A binder for this site on Aspergillus translation initiation factor eIF4E faces a mixed chemical problem. Arginines and lysines lie among hydrophobic side chains and a few acidic ones, across strands and loops, so covering the surface means displacing water from charged and nonpolar groups alike. The structures and outcomes described here all come from computation, and none has been measured.

Target sequence: MSVPKLHVNDQSPIRDDNSPTQKATESPSSSTRKSLHQNILGKLRPLPLQYHWTVWYDKHSESTEYDNRLYVLHEDVADIATFYRVYNNYPWDKIRLRDSVHIFRKGVRPVWEDPENLKGGCWKFRVPKNKAQEFFHEIAILCMANEFQAALEKEHDHVLGVSTSVRFNSHMISVWNKMGANERSIKILERTIIDRLSPELRPTSSGSNSYFYKRHDENDGYQEAVAASVSH

Starting nanobody: QVQLQESGGGLVQAGGSLRLSCAASGTTISINDAGWYRQAPGKEREFVATISPEGTTNYADSVKGRFTISRDNAKNTVYLQMNSLKPEDTAVYYCAVDEWYNADKIYWGQGTQVTVSS

Here is the predicted structure of the unmutated complex.
Amino acid sequence: MSVPKLHVNDQSPIRDDNSPTQKATESPSSSTRKSLHQNILGKLRPLPLQYHWTVWYDKHSESTEYDNRLYVLHEDVADIATFYRVYNNYPWDKIRLRDSVHIFRKGVRPVWEDPENLKGGCWKFRVPKNKAQEFFHEIAILCMANEFQAALEKEHDHVLGVSTSVRFNSHMISVWNKMGANERSIKILERTIIDRLSPELRPTSSGSNSYFYKRHDENDGYQEAVAASVSH
Amino acid sequence: QVQLQESGGGLVQAGGSLRLSCAASGTTISINDAGWYRQAPGKEREFVATISPEGTTNYADSVKGRFTISRDNAKNTVYLQMNSLKPEDTAVYYCAVDEWYNADKIYWGQGTQVTVSS
């Protein structure tokens, strides 16, 4: 089973829709208030990211063989230009059912049994397919721009990565934090995610089951995954 | 603990109709996505239809206008009404439930054979 490959120039020629242009001297009242996301991108363009990130493909296999389910799509994302080279050239529509793409701190594997994840959890968002790409794009930028990490500073918690997973009618988009038992941190993270998303992407307040928090140790298979990593 | 039991398959002549049922236990279809997939011999399992908790339906192009997915929440059951059947609809049909909240897992039924003769 092949992993969808990163392919240069396989996609639309449009690549700067998500980035400020170099000639934008705009009125303060019109452009800077329209998109928090575009303001964040403007600040990121000239600087390296605070952390280095690795982009992974996570293949869901029915095989019982011990295969590496994780494939590195890009080892080292350390600036916004590199991120957009990956983002704009990856065939996001070719991700298979149940497979995931992860953007994680370099050195942290996107699995429950990684030492940084053992006590962690996720805010999980059920996002309709027609909004999923834009939602994940904003989440990825907020993550790499340290917007989530800064919000958790007083709680000494960490956002370790973000994921998009393909489901039947939606994507499951996840934000991974280190301290899954810290209710205060989890609530601050929730608020930060919701407040920083573009309004049209925010989950509705209609009481639907659009998002929830879950600790990794609440998932079936957690104990087995942790046990297997120790006994290698 | 989750079981999905399909029924309603069989042999039918081209142009005929069948209604598949999928009775679920151990999971609640009213709060999860449900769907039907099919697999012909020597081919990969392919998408047929899905229905969301909100009632949004999606269909493969090959079945649009002929197949209708529905559910009965009181019976915890998903249906696939198949009209104007064609020989190329011959396959094993699988019910599936995408349990994203409790188990974060897709559950599959054992499948029911649909055979459309020309």

Residues are numbered sequentially along each chain, without an antibody numbering scheme. Each variant is made from the parent, meaning the best design so far, and compared with it.

## Variant 1

Problem: What happens with tyrosine in place of Asp98 and glutamine in place of Ile106, both in the binder's CDR3?

Solution: The variant scores far below the parent. Tyr98 still lies against target Arg167 and Phe168, but lacks aspartate's salt bridge to the former and hydrogen bond to the latter's backbone. Gln106 keeps target Phe168 while losing Leu97 and Arg98. Lost charge pairing and reduced packing may both contribute.

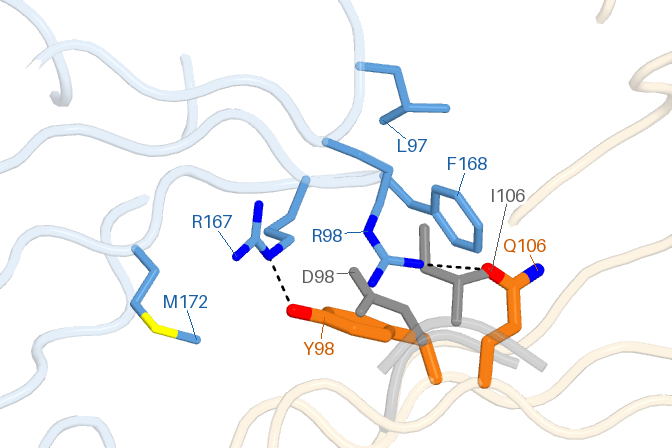
Tyrosine in place of Asp98 and glutamine in place of Ile106 near target Arg167 and Phe168, with old side chains gray, new ones orange and target residues blue. Each close-up shows one of several predicted models, with close polar atoms joined by dashes; the text goes by what most predictions agree on, which may be fewer bonds.

## Variant 2

Problem: How does the binder fare with serine in place of Asp33 in CDR1 and methionine in place of Asp98?

Solution: It scores far below the parent. Ser33 retains contact with target Phe168 but gives up the salt bridge to Arg126 and hydrogen bond to Asn169. Met98 rests against target Arg98, Arg167 and Phe168 without offering a charge. Its packing apparently cannot make up for removing acids beside arginines.

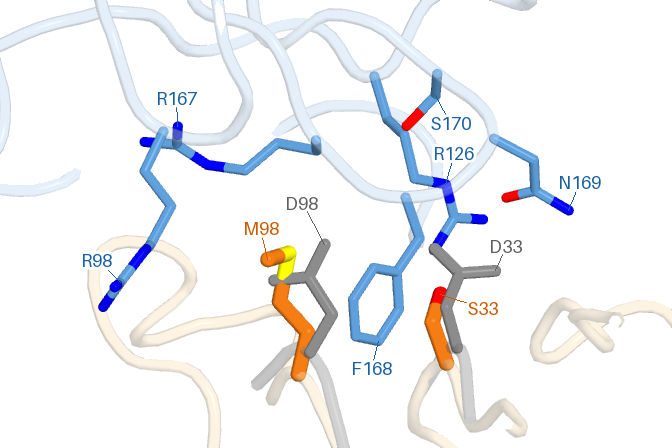
Serine in place of Asp33 and methionine in place of Asp98, with target Arg126, Arg167 and Phe168.

## Variant 3

Problem: What follows from glutamine in place of Thr50 in CDR2 and tryptophan in place of Asp104 in CDR3?

Solution: This pair scores far below the parent. Gln50 preserves the hydrogen bond to target Asn169. Trp104 keeps its backbone hydrogen bond to target Arg98, but the salt bridges to Lys124 and Arg167 disappear, which seems the likelier source of trouble.

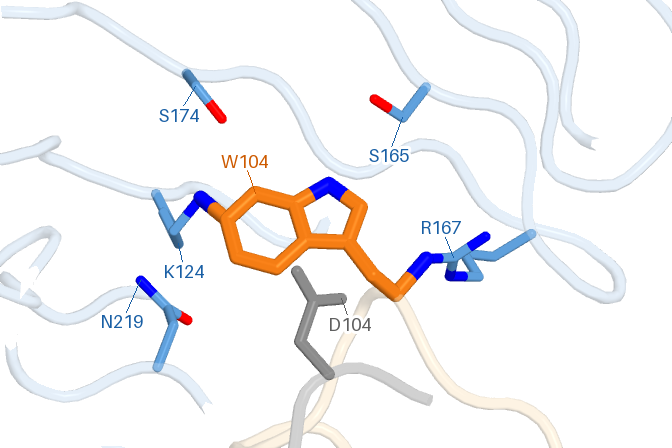
Tryptophan in place of Asp104, near target Lys124 and Arg167.

## Variant 4

Problem: How do serine in place of Thr50 and proline in place of Asp104 compare with the parent?

Solution: Together they score below it. Ser50 still hydrogen-bonds to target Asn169 but no longer rests against Phe168. Pro104 only grazes the target. Proline has neither a charge nor a backbone NH, consistent with the loss of aspartate's salt bridges and backbone hydrogen bond.

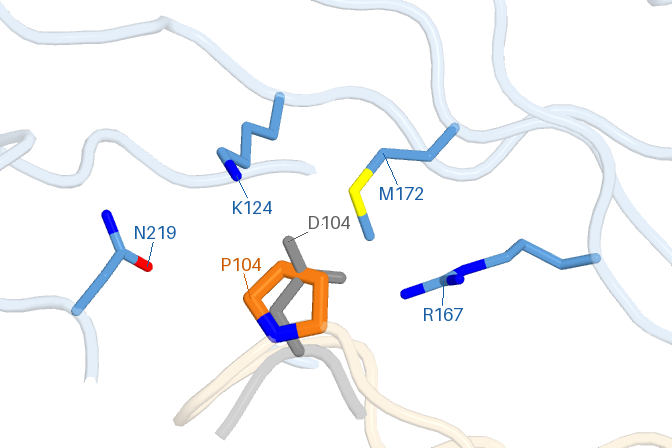
Proline in place of Asp104, beside target Lys124, Arg167 and Met172.

## Variant 5

Problem: What is the effect of asparagine in place of Ala34 in CDR1 and valine in place of Ile51 in CDR2?

Solution: The variant scores about level with the parent, which is retained. Before and after, binder position 34 only brushes target Phe168, and position 51 only brushes target Asn169. Such marginal contact probably explains the tolerance.

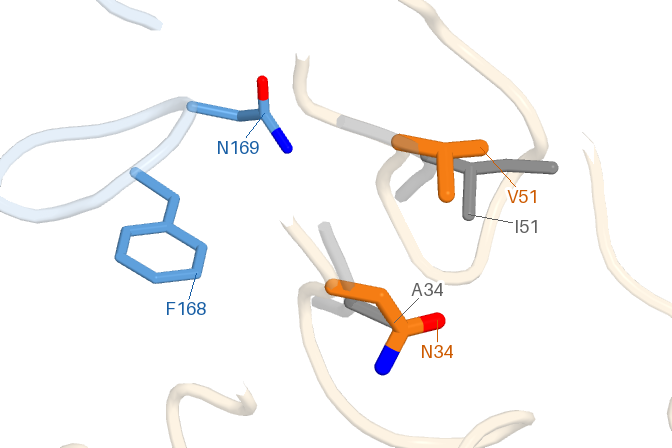
Asparagine in place of Ala34 and valine in place of Ile51, with target Phe168 and Asn169.

## Variant 6

Problem: Where does the binder land with isoleucine in place of Ser52 in CDR2 and leucine in place of Ala96 in CDR3?

Solution: It scores far below the parent. Ile52 presses against target Arg126 and Asn169, which serine scarcely reaches, and Leu96 keeps alanine's contact with target Phe168. However, binder Asp33 loses contact with Phe168, and Asp104 loses its salt bridge to target Lys124. The added bulk may disturb the surrounding fit.

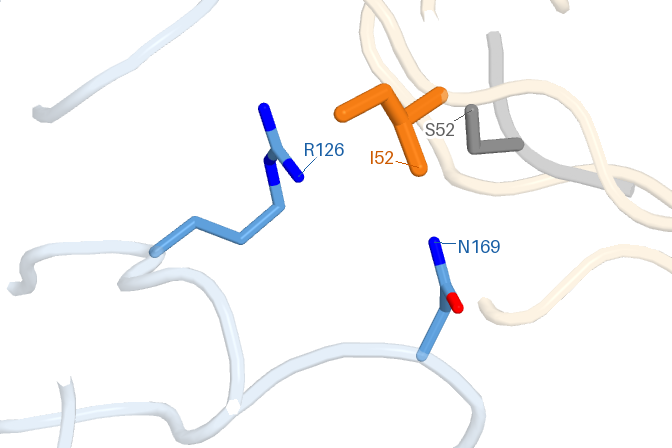
Isoleucine in place of Ser52, next to target Arg126 and Asn169.

## Variant 7

Problem: What comes of serine in place of Asp98 and leucine in place of Ile106?

Solution: The result scores below the parent. Ser98 touches target Phe168 but forms no salt bridge to Arg167. Leu106 stays against target Arg98 and Phe168 while losing Leu97. Binder Asp104 also loses its bridge to target Lys124, so reduced charge pairing is a plausible cause.

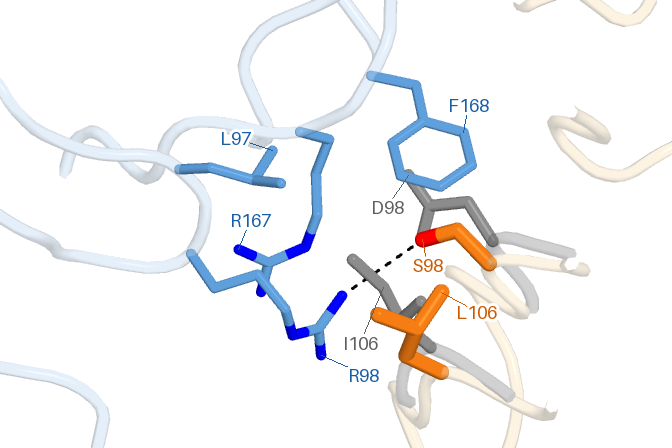
Serine in place of Asp98 and leucine in place of Ile106, with target Leu97, Arg167 and Phe168.

## Variant 8

Problem: What do phenylalanine in place of Asn32 and glutamate in place of Asp33 do in CDR1?

Solution: This variant scores above the parent, and both substitutions carry forward. Glu33 keeps the salt bridge to target Arg126 and now hydrogen-bonds to Ser170 and the backbones of Phe168 and Asn169. Its extra methylene plausibly brings the acid within reach of that loop. Binder position 32 makes no lasting target contact in either form, although an indirect contribution remains possible.

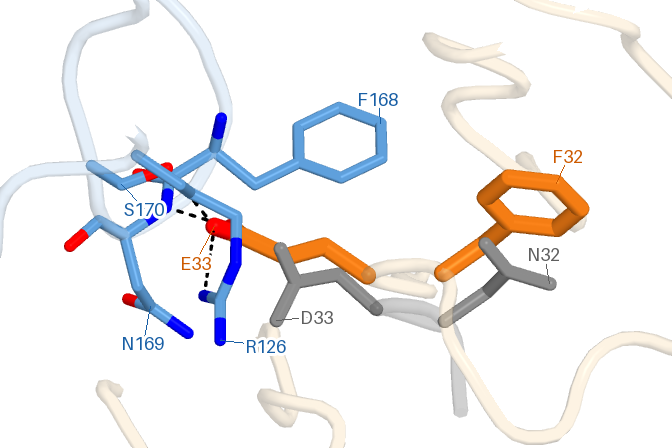
Phenylalanine in place of Asn32 and glutamate in place of Asp33, with target Arg126, Phe168, Asn169 and Ser170.

## Variant 9

Problem: How does the design respond to aspartate in place of Thr50 and threonine in place of Ile106?

Solution: It scores roughly even with the parent, and neither substitution is kept. Asp50 maintains the hydrogen bond to target Asn169, while Thr106 retains Phe168 but loses target Leu97 and Arg98. New salt bridges, from binder Glu44 to target Arg96 and binder Asp98 to target Arg98, may offset the lost packing.

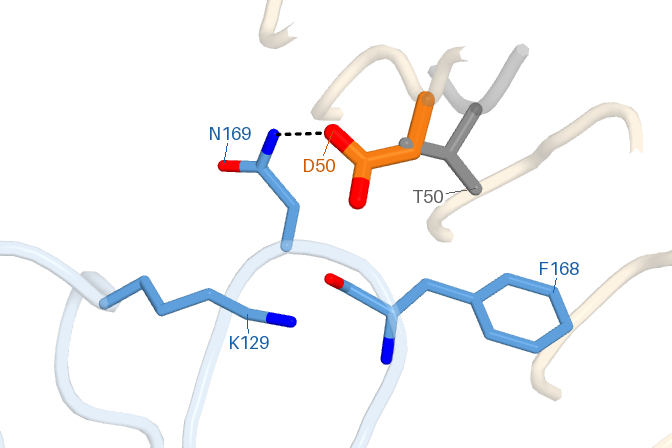
Aspartate in place of Thr50, near target Lys129, Phe168 and Asn169.

## Variant 10

Problem: What results from histidine in place of Ile51 and tyrosine in place of Ile106?

Solution: The pair scores below the parent. His51 makes no consistent target contact, and Tyr106 touches target Arg98 but leaves Leu97 and Phe168. The binder shifts, and its Glu33 loses hydrogen bonds to target Asn169 and Ser170. New salt bridges elsewhere apparently do not compensate.

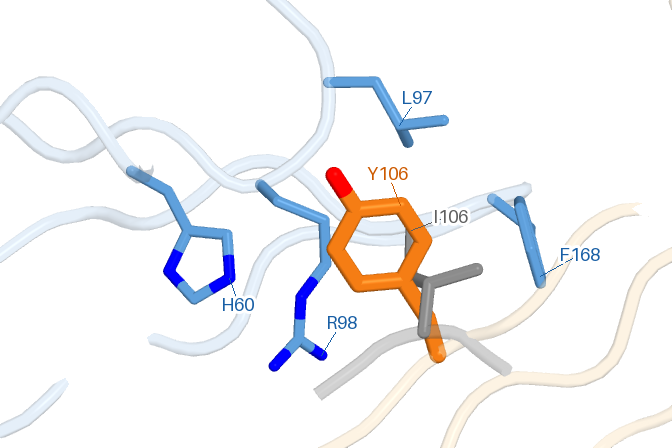
Tyrosine in place of Ile106, with target Leu97, Arg98 and Phe168.

## Variant 11

Problem: What happens with alanine in place of Thr50 and, in CDR3, phenylalanine in place of Trp100?

Solution: The variant scores above the parent and replaces it. Ala50 keeps contact with target Phe168 without the hydrogen bond to Asn169, suggesting that bond is dispensable. Phe100 covers target Arg126, Met172 and Phe212, as tryptophan does. In the framework, Tyr37 gains contact with target Leu97 and Glu44 forms a salt bridge to target Arg96, so the smaller side chains may let the binder settle more favorably.

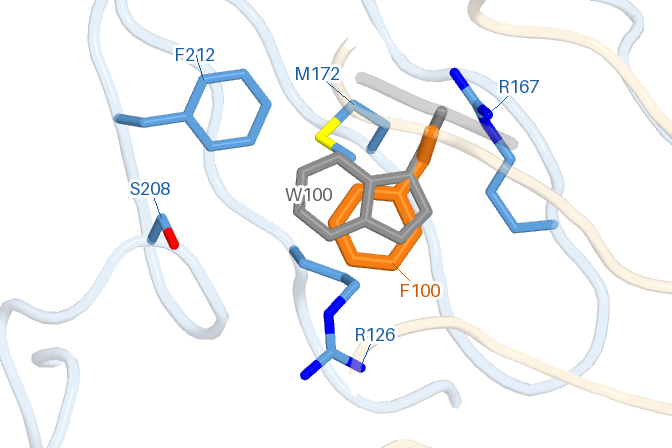
Phenylalanine in place of Trp100, beside target Arg126, Met172 and Phe212.

## Variant 12

Problem: How do valine in place of Ala50 and arginine in place of Ile106 fare?

Solution: They score far below the parent. Both original residues touch target Phe168, and Ile106 also meets target Leu97 and Arg98. The variant cannot be placed reliably on the target, so there are no new contacts to explain the result. Repulsion between arginines is one possibility.

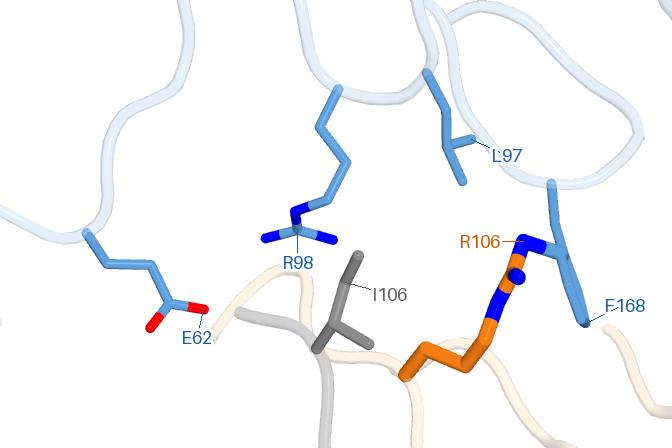
Arginine in place of Ile106, with target Leu97, Arg98 and Phe168.

## Variant 13

Problem: What is the outcome of asparagine in place of Asp98 and phenylalanine in place of Ile106?

Solution: This design scores far below the parent. Phe106 keeps all of isoleucine's partners and adds target Arg167. Asn98 touches target Phe168 but lacks the salt bridges to Arg98 and Arg167. Since asparagine resembles aspartate in size, the missing charge is a likely cause, though the paired substitution prevents certainty.

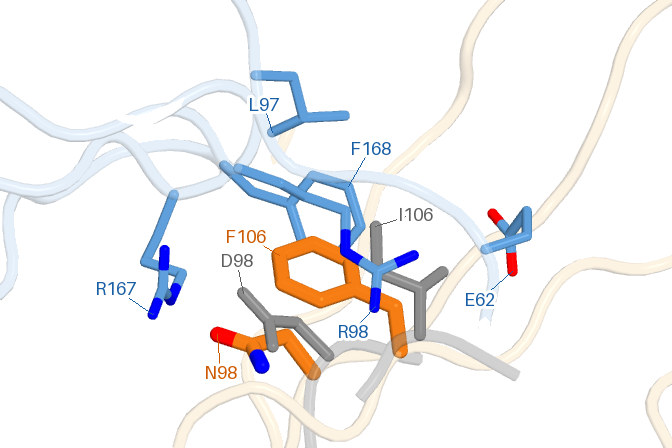
Asparagine in place of Asp98 and phenylalanine in place of Ile106, near target Arg98, Arg167 and Phe168.

## Variant 14

Problem: What follows from proline in place of Phe100 and leucine in place of Tyr101 in CDR3?

Solution: The combination scores far below the parent. Pro100 hardly reaches target Arg126, Met172 and Phe212, whereas Leu101 preserves contact with target Phe212 and a backbone hydrogen bond to Lys214. Binder Asp104 also loses its bridge to target Arg167. Proline probably leaves the patch poorly covered and may reshape the loop.

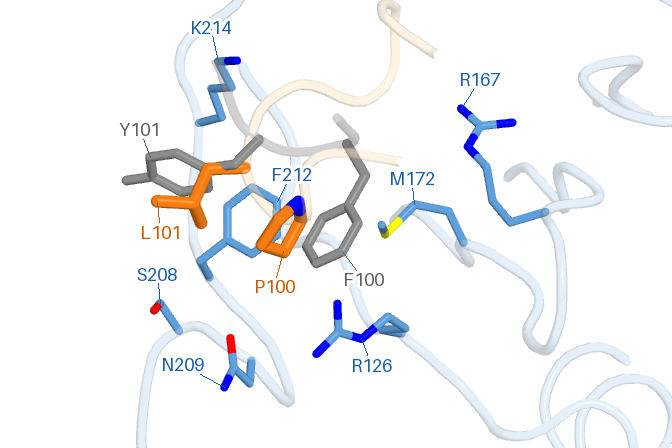
Proline in place of Phe100 and leucine in place of Tyr101, with target Met172, Phe212 and Lys214.

## Variant 15

Problem: Where do leucine in place of Phe100 and tyrosine in place of Asp104 leave the binder?

Solution: It scores far below the parent. Leu100 reaches target Arg126 but misses Met172 and Phe212, suggesting that it cannot cover what a flat ring does. Tyr104 lies against target Trp112, abandoning the salt bridges to Arg98 and Arg167 and the backbone hydrogen bond to Arg98. Either substitution could account for the drop.

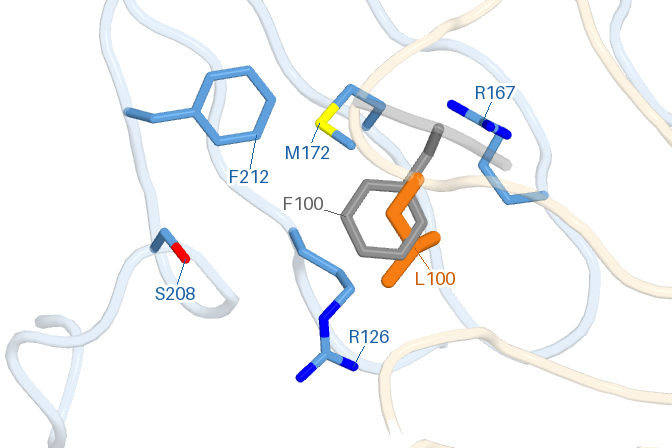
Leucine in place of Phe100, near target Arg126, Met172 and Phe212.

## Variant 16

Problem: What comes of tyrosine in place of Phe100 and serine in place of Ala103 in CDR3?

Solution: Scoring above the parent, this variant becomes the new one. Tyr100 keeps the ring against target Arg126, Met172 and Phe212, and Ser103 settles against target Asp220, which alanine only skims. Binder Asn102 exchanges its hydrogen bond to target Lys214 for a backbone-to-backbone bond with Asp220, while binder Tyr101 gains packing against Lys214. A closer fit along this edge may explain the gain.

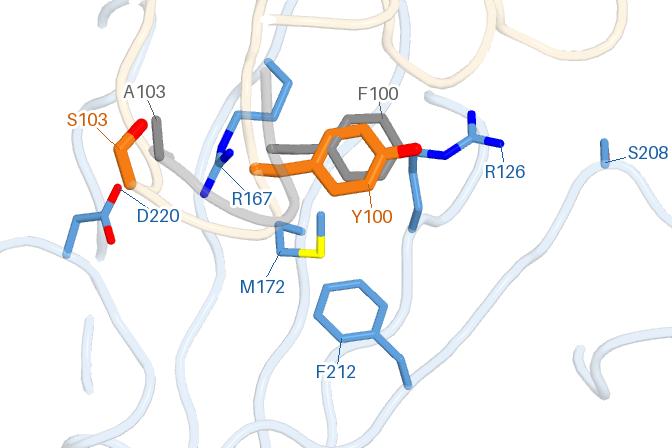
Tyrosine in place of Phe100 and serine in place of Ala103, with target Met172, Phe212 and Asp220.

## Variant 17

Problem: How does the binder respond to arginine in place of Asp98 and phenylalanine in place of Ile106?

Solution: The variant scores far below the parent. In the parent, Asp98 pairs with target Arg167, and Ile106 meets target Leu97, Arg98 and Phe168. No dependable arrangement emerges for the variant, so its contacts are unknown, but reversing a charge beside Arg167 would be expected to weaken binding.

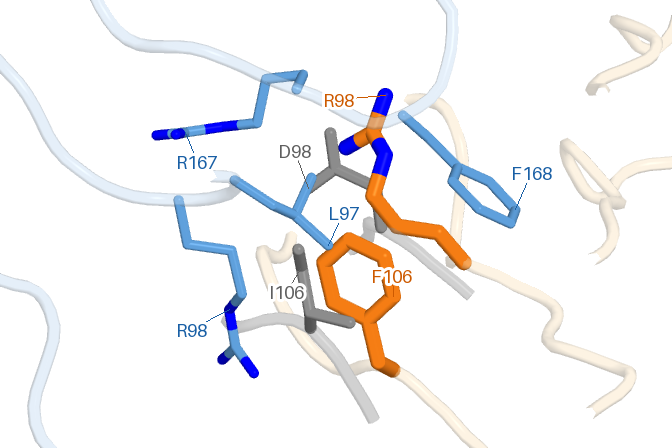
Arginine in place of Asp98 and phenylalanine in place of Ile106, with target Arg98, Arg167 and Phe168.

## The final design and what the target favors

Variant 16 is the best overall, scoring far above the starting nanobody with a confidently predicted interface. It carries phenylalanine in place of Asn32, glutamate in place of Asp33, alanine in place of Thr50, tyrosine in place of Trp100 and serine in place of Ala103.

Final sequence: QVQLQESGGGLVQAGGSLRLSCAASGTTISIFEAGWYRQAPGKEREFVAAISPEGTTNYADSVKGRFTISRDNAKNTVYLQMNSLKPEDTAVYYCAVDEYYNSDKIYWGQGTQVTVSS

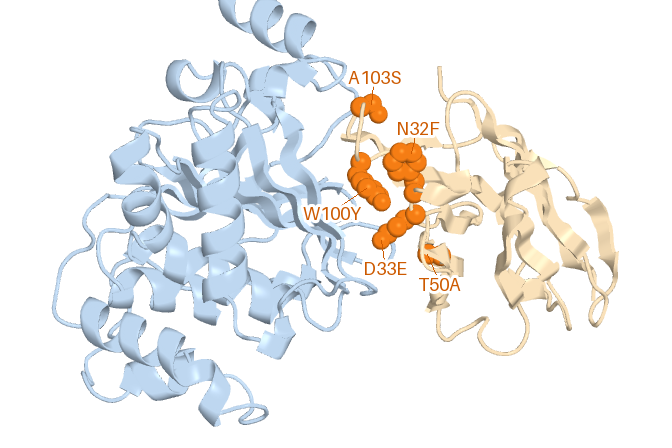
The final complex, with the target pale blue, the binder pale orange and side chains that differ from the start as orange spheres.

The predictions favor acids facing the target's basic residues. Binder Asp98 pairs with target Arg167, and Asp104 with target Arg98, Lys124 and Arg167. Glutamate suits binder position 33, where it reaches both target Arg126 and the stretch from Phe168 to Ser170. Binder Glu44 and Glu54 add salt bridges, though neither is varied here.

The predictions also favor an aromatic ring at binder position 100, over target Met172 and Phe212, with tyrosine there and serine at 103 in the best combination. Around target Phe168, the preferred binder has small residues at 50 and 96, alongside Tyr37 and Ile106. Because the substitutions come in pairs, these individual preferences remain inferences. The changes to avoid are removing the negative charge at binder positions 33, 98 or 104, dropping the ring at 100, enlarging 52 and 96 together, and placing arginine or an aromatic ring at 106.